The starting design was an antibody Fv of 228 residues, modelled against the ribosomal silencing factor RsfS from a Paracoccaceae bacterium, on which it sat mainly through CDR-H2 and CDR-H3.

Target sequence: MQEKSQKTLSTIRDCLEDNKAFDIIEIDLKGKTEEADFMLIATGSSKTQISAISQKVMIKLKKEKVLSKIEGIDNCDWVLIDAGDVILNLFKKEVRNFYDLEKFWGSSF

Starting design: VH: QVQLVQSGAEVKKPGSSVKVSCKAFGGTLISLAISWVRQAPGQGLEWMGRIVPALGTPNYAQKFQGRVTLIADKSTNTAYMELSSLRSEDTAVYYCAGGYAFGYFPNEAIWGQGTMVTVSS VL: DIQMTQSPSSLSASVGDRVTITCRASQGISSYLAWYQQKPEKAPKSLIYAASSLASGVPSRFSGSGSGTDFTLTISSLQPEDFATYYCQQGYSYTGTFGGGTKVEIK

Backbone model:
Amino acid sequence: MQEKSQKTLSTIRDCLEDNKAFDIIEIDLKGKTEEADFMLIATGSSKTQISAISQKVMIKLKKEKVLSKIEGIDNCDWVLIDAGDVILNLFKKEVRNFYDLEKFWGSSF
Amino acid sequence: QVQLVQSGAEVKKPGSSVKVSCKAFGGTLISLAISWVRQAPGQGLEWMGRIVPALGTPNYAQKFQGRVTLIADKSTNTAYMELSSLRSEDTAVYYCAGGYAFGYFPNEAIWGQGTMVTVSS
Amino acid sequence: DIQMTQSPSSLSASVGDRVTITCRASQGISSYLAWYQQKPEKAPKSLIYAASSLASGVPSRFSGSGSGTDFTLTISSLQPEDFATYYCQQGYSYTGTFGGGTKVEIK
């Protein structure tokens, strides 16, 4: 269980790093919500890069037989990939600044 | 298309709290960013806060910080706004408004029908 | 919070008139601006989003323009059903502030 979510986390993180996503933040959600164990927050430089990274993440999750859902891929201002125990949020910079997720989840909340 | 339906009108005493519901039909709450807006009689629109259910994050207008709580219940497809320590100045119509969270912002909003909250001393 | 200044606060116009309403932000908000129409006793209705994109079902006589700090809603030929109050809203910051509204009345 913990090994599975750590493996999924590593898969997504490595994919983000390999494909030059930046400002990658990992948030431990255990004890804060029951919906997931980890959240990854990352920034892409363009809609095209965000689309490409998102598709590669989905391919890797499918190969590892991790059920996942994707939202926002049509527009690519913000893509959410829900991999069950791990949630990826991939933003354009201005959208990330707007939501300020690490302030909310990274604090004592 | 998505439709937002709000709970009915309420009459409250000063110092009490009110909890207004906003249920989504024809779509899921997780796809929306839900804003709460009020309008006092004869006045303009006043933004109170927003919750993004997919992210679980609320944001509040400074004026309401500490008195307002926004909740998203994904299992019932319902958002809630709770306003505490009510005063007569809180008498207003309260609206929820939802836009597709993963699209461009601001995007086209779908508005609930409004909930009249009357605070009478 | 970003202040939104809307002008005029009210105007009188006749059917067929071209109507222009302006909205000014206290800082740059890119194109993150929406326009709403509200009739008495009704919820607001989306007209324009992203400064210039027409909302679903909105007649083409409505148009929005601007970016940065200065924005305009234009009704090219006012119709009887357009007598209402109009609001702008910025979506750039967390707080989503509204302009004060513009009431459009029959002359």

All structures and binding effects described here came from computation rather than measurement. Numbering is sequential along each chain; binder residues are marked VH or VL, and unmarked residues belong to the target.

In CDR-H2, VH V52, VH L55, VH T57 and VH P58 together covered a hydrophobic surface formed by strand residue W78 and helical residues Y99, L101, F104 and W105. In CDR-H3, VH A101 met W78, VH F102 lay across E71, G72, W78 and L80, and VH F105 rested on V95, F98 and Y99. Framework residue VH K74 formed a salt bridge with E35, and VL Y94 touched D100. Each design was made from, and compared with, the best one so far, termed the parent.

Design 1, carrying VH F102L and VH Y104W in CDR-H3, was set against the parent, and its predicted binding was inferior. The phenylalanine had covered E71, G72, W78 and L80, whereas the tyrosine had only grazed N75 and D77. The variant could not be placed reliably, so the loss could not be traced to either substitution.

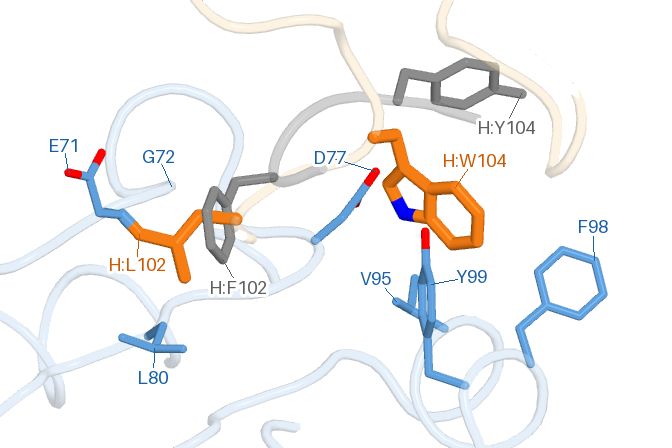
VH F102L and VH Y104W near E71, D77, L80, V95 and F98, with old side chains in gray, new ones in orange and target residues in blue. Here and below, any dashes link polar atoms that lie close in one sampled model; only those that persist from model to model count as bonds in the text.

Design 2 combined VH T57L in CDR-H2 with VH F105I in CDR-H3: no appreciable change in predicted binding. The leucine kept the threonine's contact with F104 but not those with L101 and W105. The isoleucine retained F98 and Y99 while giving up V95. Aliphatic side chains thus seemed adequate on this helical surface, but the parent was kept.

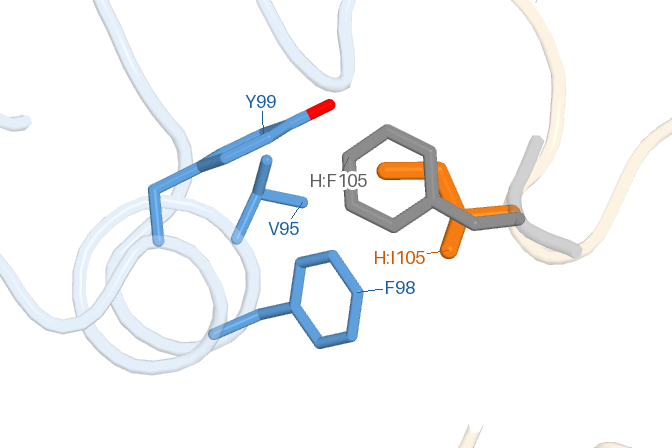
VH F105I with target V95, F98 and Y99.

When VH F102T and VL Y92M were introduced in design 3, the modelled complex was weaker. No dependable pose emerged. The CDR-L3 tyrosine had scarcely reached F98, so replacing the ring over W78 and L80 with a small polar threonine was the likelier cause, although the two were not separated.

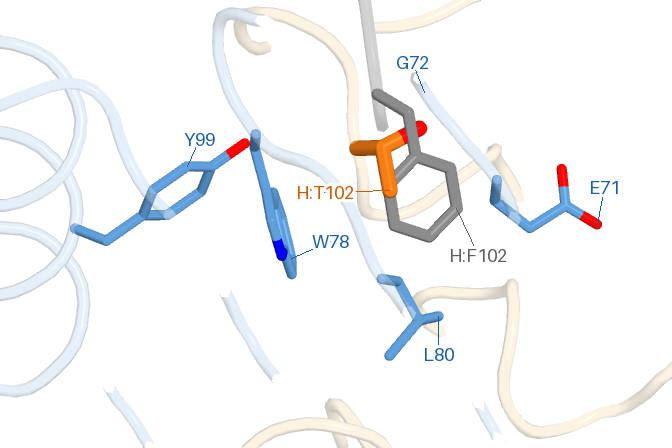
VH F102T with target E71, G72, W78, L80 and Y99.

Design 4 was the VH S31R, VH A101F mutant; predicted target binding was diminished. The CDR-H1 serine had lightly touched E71, and the alanine had sat against W78. In principle arginine can pair with glutamate and phenylalanine can stack on tryptophan, but both need much more room. Crowding remained a conjecture, as the variant's placement was uncertain.

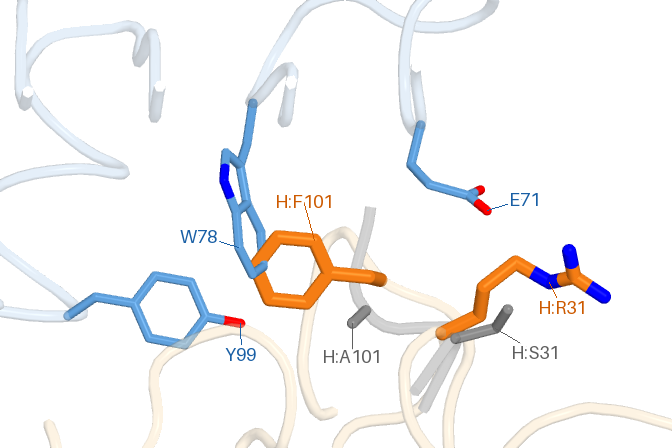
VH A101F and VH S31R, laid onto the parent's pose, with target E71, W78 and Y99.

Benchmarked against the parent, design 5, with VH G56F and VH F102L, ranked higher for predicted binding. The CDR-H2 glycine had only skimmed F104 and W105, whereas the new ring reached L29, T33, E35, M39, I87 and W105. The leucine held E71, W78 and L80 but not G72, and VH P58 left F104. Filling a largely hydrophobic patch plausibly explained the gain, though neither substitution was tested alone. Both were carried forward.

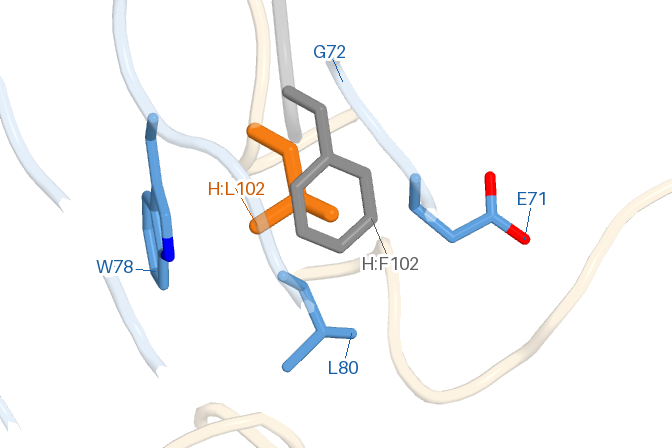
VH F102L with target E71, G72, W78 and L80.

Design 6 added VH P58T and VL Y94F, and its computed binding proved superior to the parent's. The threonine brushed F104, where the proline had no lasting contact. In CDR-L3, the ring, now without its hydroxyl, moved from F104 to Y99. Elsewhere, VH G103 formed a main-chain hydrogen bond with the backbone of W78 and VL Y32 met F98, suggesting that the Fv had settled differently. This became the parent.

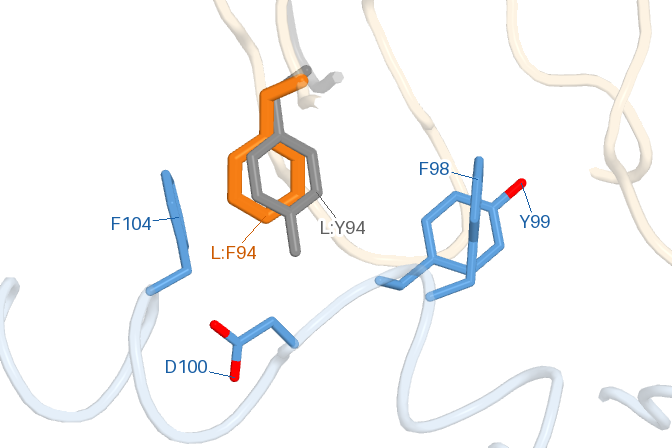
VL Y94F with target F98, Y99, D100 and F104.

Design 7 made the reversions VH F56G and VH L102F: a far worse predicted binder, with no trustworthy pose. Glycine removed the ring that had lain against L29, T33, E35, M39 and I87. Restoring phenylalanine where leucine had met E71, W78 and L80 evidently did not compensate.

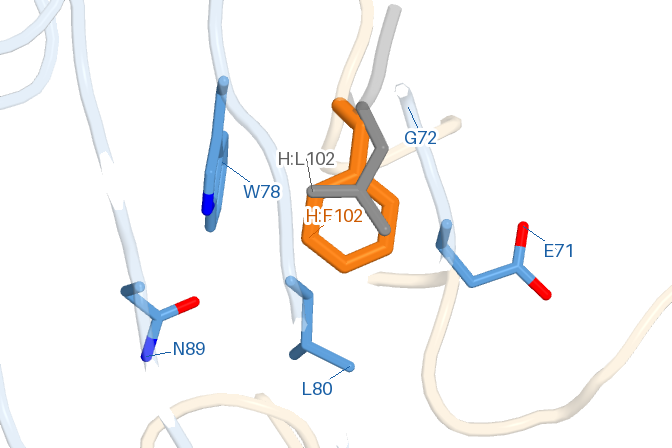
VH L102F with target E71, G72, W78, L80 and N89.

With VH A33E and VH Y104W introduced in design 8, the complex was predicted to be tighter. In CDR-H1, glutamate turned a marginal contact with Y99 into a hydrogen bond. The tyrosine had rested on N75, while the larger indole spread over D77, E94, V95 and F98, probably burying more of the helix. VH S31 also closed on E71 and VH K74 bonded to the G84 backbone, although the bond from VH G103 to W78 was lost. Either substitution may have contributed, and both were retained.

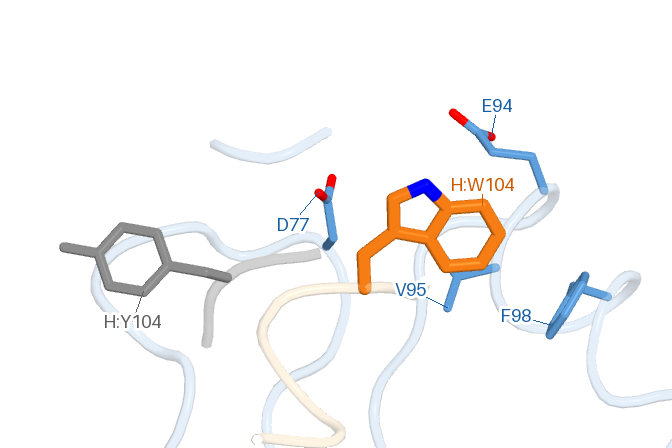
VH Y104W, with the old binder laid onto the new pose, beside target D77, E94, V95 and F98.

Design 9 was the single mutant VH G103D; computed target binding was enhanced. Neither residue made a persistent target contact, but VH S31 exchanged its packing against E71 for a hydrogen bond, and VH Y100 gained one to the same glutamate. The effect appeared indirect, perhaps because replacing a flexible glycine restrained CDR-H3. The aspartate was carried forward.

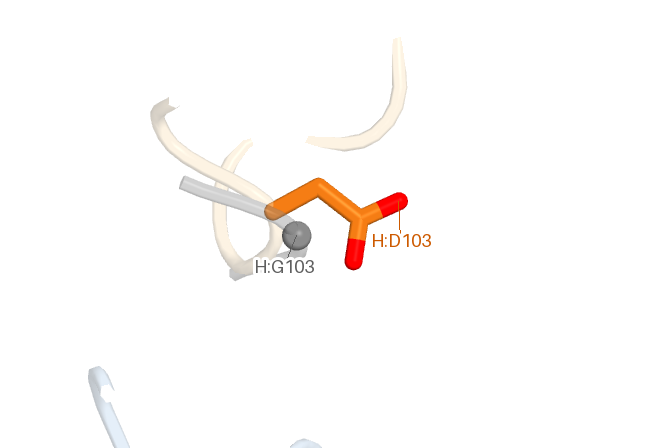
VH G103D, with no target residue near enough to be drawn.

Compared with this parent, design 10, bearing VH T28S and VL G91Y, ranked about equally for predicted binding. The CDR-H1 serine hydrogen-bonded to K69, where threonine had only grazed E71, and VL position 91 stayed clear of the target. An exposed hydrogen bond competes with water, which might explain the lack of benefit. Neither substitution was kept.

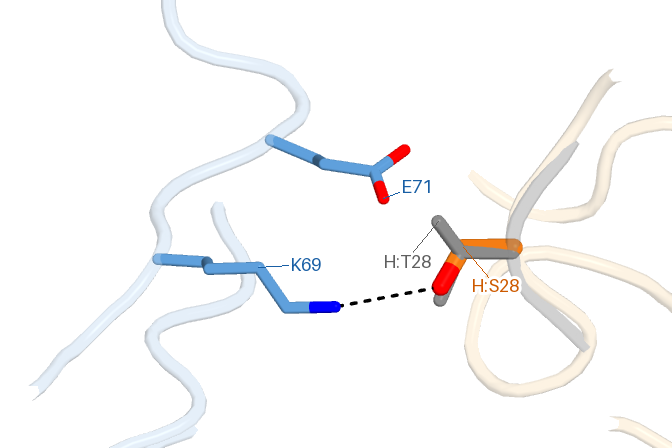
VH T28S with target K69 and E71.

Design 11 carried VH T28S alone, and its modelled binding was essentially indistinguishable from that of the parent, which stood. Serine, like threonine, merely brushed E71. The bond to K69 did not recur, suggesting that it was not a stable feature.

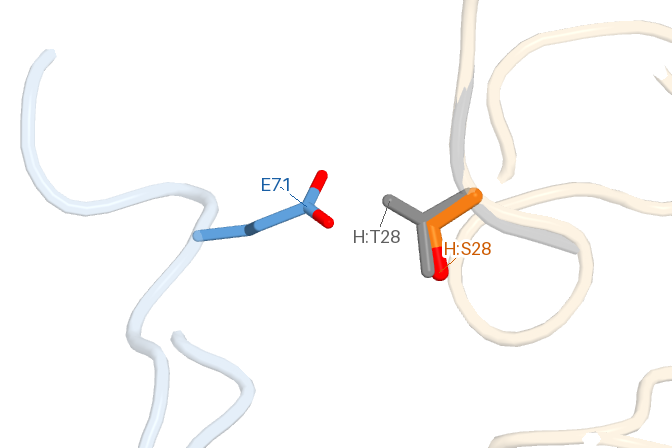
VH T28S with target E71.

Design 12 paired VL S31I in CDR-L1 with VL G91Y in CDR-L3: no real change in expected binding. Neither position engaged the target steadily before or after, so the added bulk presumably had no target surface to bury. The parent was retained.

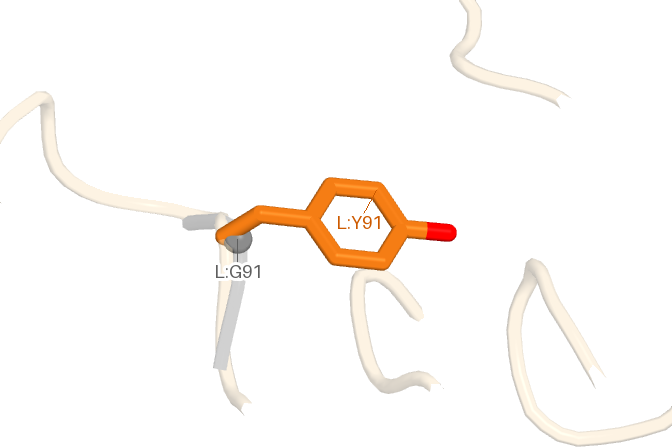
VL G91Y, with no target residue within drawing distance.

When VH I30V and VH T57N were introduced in design 13, the predicted complex was weaker. The CDR-H1 isoleucine had lain against L80 and I87, but valine, one carbon smaller, hardly reached L80. Asparagine kept the threonine's contact with F104. Nearby, VH L55 lost Y99, L101 and its backbone hydrogen bond to W105, though it gained packing against W105 and VH F56 met E35. Thinner hydrophobic coverage by either loop could have been responsible.

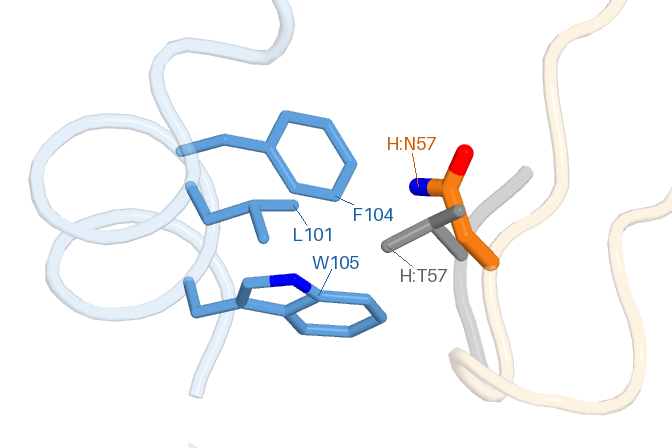
VH T57N with target L101, F104 and W105.

Design 14 was the VH T57S, VH L102E mutant; modelled target binding was greatly diminished. Serine still contacted F104. The glutamate, however, gave up the leucine's packing on E71, W78 and L80, touched G72 instead, and brought a negative charge close to E71. VH S31 and VH Y100 both lost their hydrogen bonds to E71. Repulsion and lost hydrophobic contact seemed the likely causes, outweighing new packing by VH S31 on E71 and VH W104 on Y99.

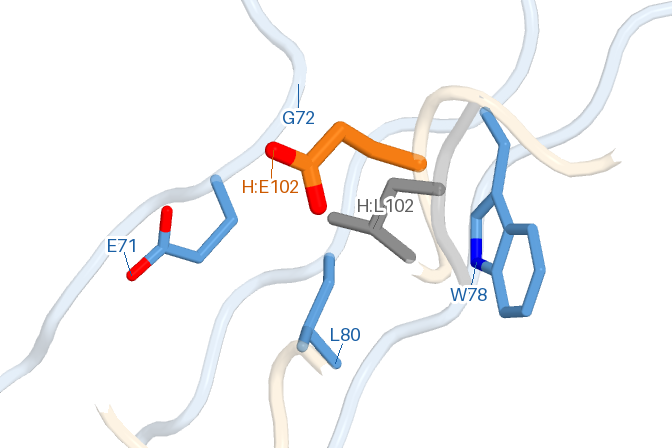
VH L102E with target E71, G72, W78 and L80.

Benchmarked against the parent, design 15, with VH L102W alone, ranked far lower for predicted binding. The indole kept E71 and W78 and added G72, but lost L80. The same two hydrogen bonds to E71 disappeared, while VH W104 again reached Y99. Hydrophobicity was therefore apparently insufficient here, and tryptophan was probably too large to fit without disturbing its neighbours.

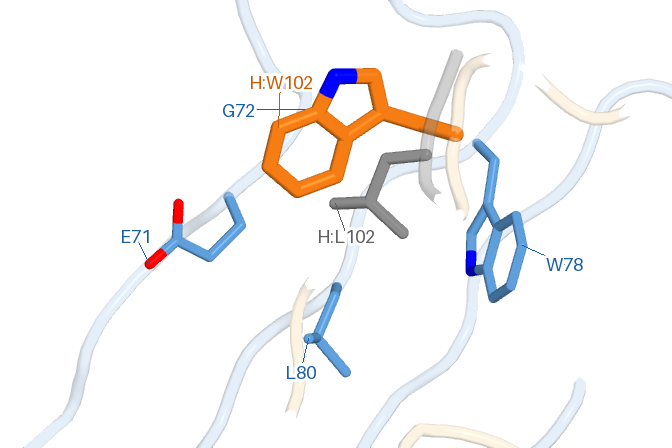
VH L102W with target E71, G72, W78 and L80.

Design 16, carrying VH S31A and VL F94S, was set against the parent, and its computed binding was about the same. Alanine replaced the serine's hydrogen bond to E71 with simple packing, VL position 94 released F98 and Y99, and VH K74 gained contact with E35. Either the lost interactions mattered little or opposing effects cancelled. The parent stood.

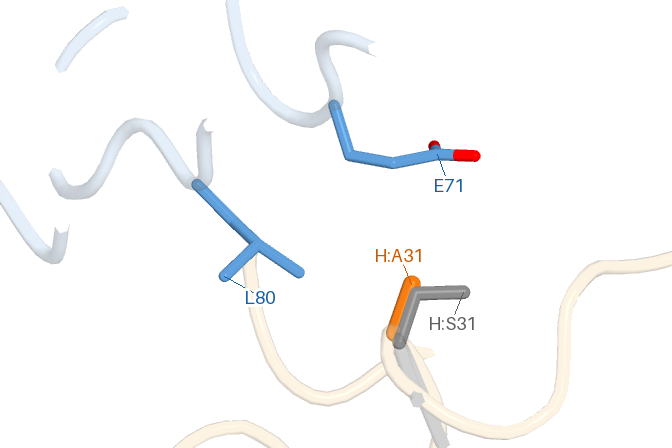
VH S31A with target E71 and L80.

Design 17 combined VH S31A with VH V52I: a better predicted binder. Alanine again lay against E71 in place of the hydrogen bond. In CDR-H2, valine had by now only a glancing contact with W78, whereas the longer isoleucine rested on Y99. VH W104 also reached Y99, and VH K74 met E35. Closer packing around Y99 was a plausible explanation, although the isoleucine was not tested alone. Both substitutions were adopted.

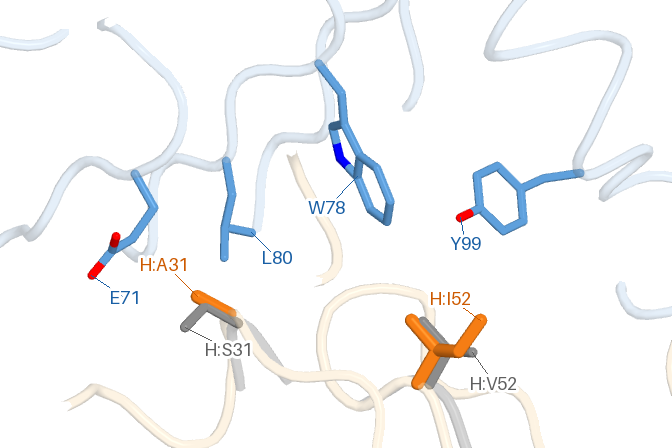
VH S31A and VH V52I with target E71, W78, L80 and Y99.

When VH F56T was introduced in design 18, the computed complex was weaker. Threonine retained M39 and W105 but no longer reached L29, T33 or I87. VH I52 and VH L55 both left Y99, and the latter lost its backbone bond to W105. New contacts from VH I30 to I87 and VL F94 to F104 did not make up the difference. This single substitution supported the inference that the patch suited a large nonpolar side chain.

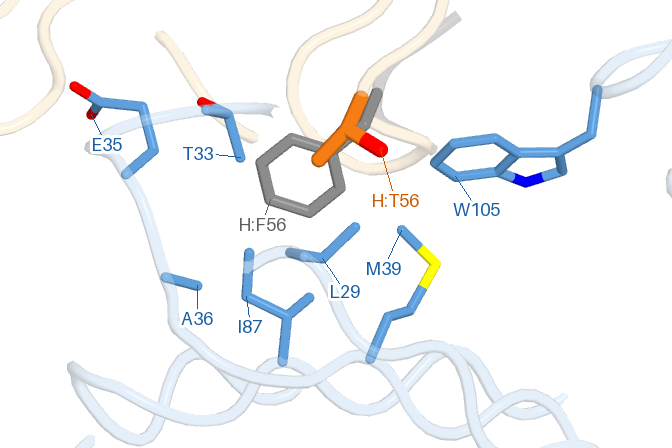
VH F56T with target L29, T33, M39, I87 and W105.

The best design overall was design 17, predicted to bind far better than the start, with a confidently modelled interface. It carried VH S31A, VH A33E, VH V52I, VH G56F, VH P58T, VH F102L, VH G103D, VH Y104W and VL Y94F.

Final design: VH: QVQLVQSGAEVKKPGSSVKVSCKAFGGTLIALEISWVRQAPGQGLEWMGRIIPALFTTNYAQKFQGRVTLIADKSTNTAYMELSSLRSEDTAVYYCAGGYALDWFPNEAIWGQGTMVTVSS VL: DIQMTQSPSSLSASVGDRVTITCRASQGISSYLAWYQQKPEKAPKSLIYAASSLASGVPSRFSGSGSGTDFTLTISSLQPEDFATYYCQQGYSFTGTFGGGTKVEIK

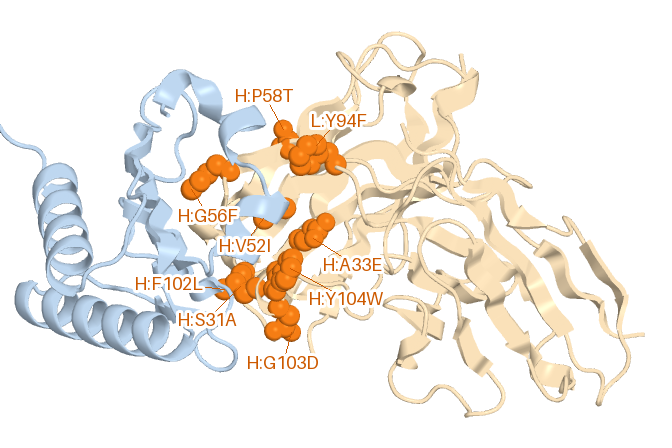
The whole final complex, with the target in pale blue, the binder in pale orange and side chains that differ from the start as orange spheres.

Taken together, the predictions favored a hydrophobic interface carried by VH. In CDR-H2, they favored an aromatic ring at VH 56 against L29, M39, I87 and W105, beside aliphatic residues at VH 52 on Y99 and VH 55 on W78, F91, Y99 and L101. In CDR-H3, the best design had alanine at VH 101, a medium-sized leucine at VH 102 over W78 and L80, and tryptophan at VH 104 along the helix bearing V95, F98 and Y99. Context mattered, since that leucine and tryptophan together had lowered predicted binding in the starting design. Polar contacts bordered this core, notably from VH Y100 to E71 and from VH K74 to E35, D82 and G84, and aspartate at VH 103 helped without steady contact of its own.

The predictions disfavored threonine at VH 56 and tryptophan at VH 102. Paired substitutions also argued, less directly, against acidic or small polar residues at VH 102, added bulk at VH 31 and VH 101, and trimming VH I30 alongside asparagine at VH 57. Enlarging VL residues that did not reach the target brought no predicted gain.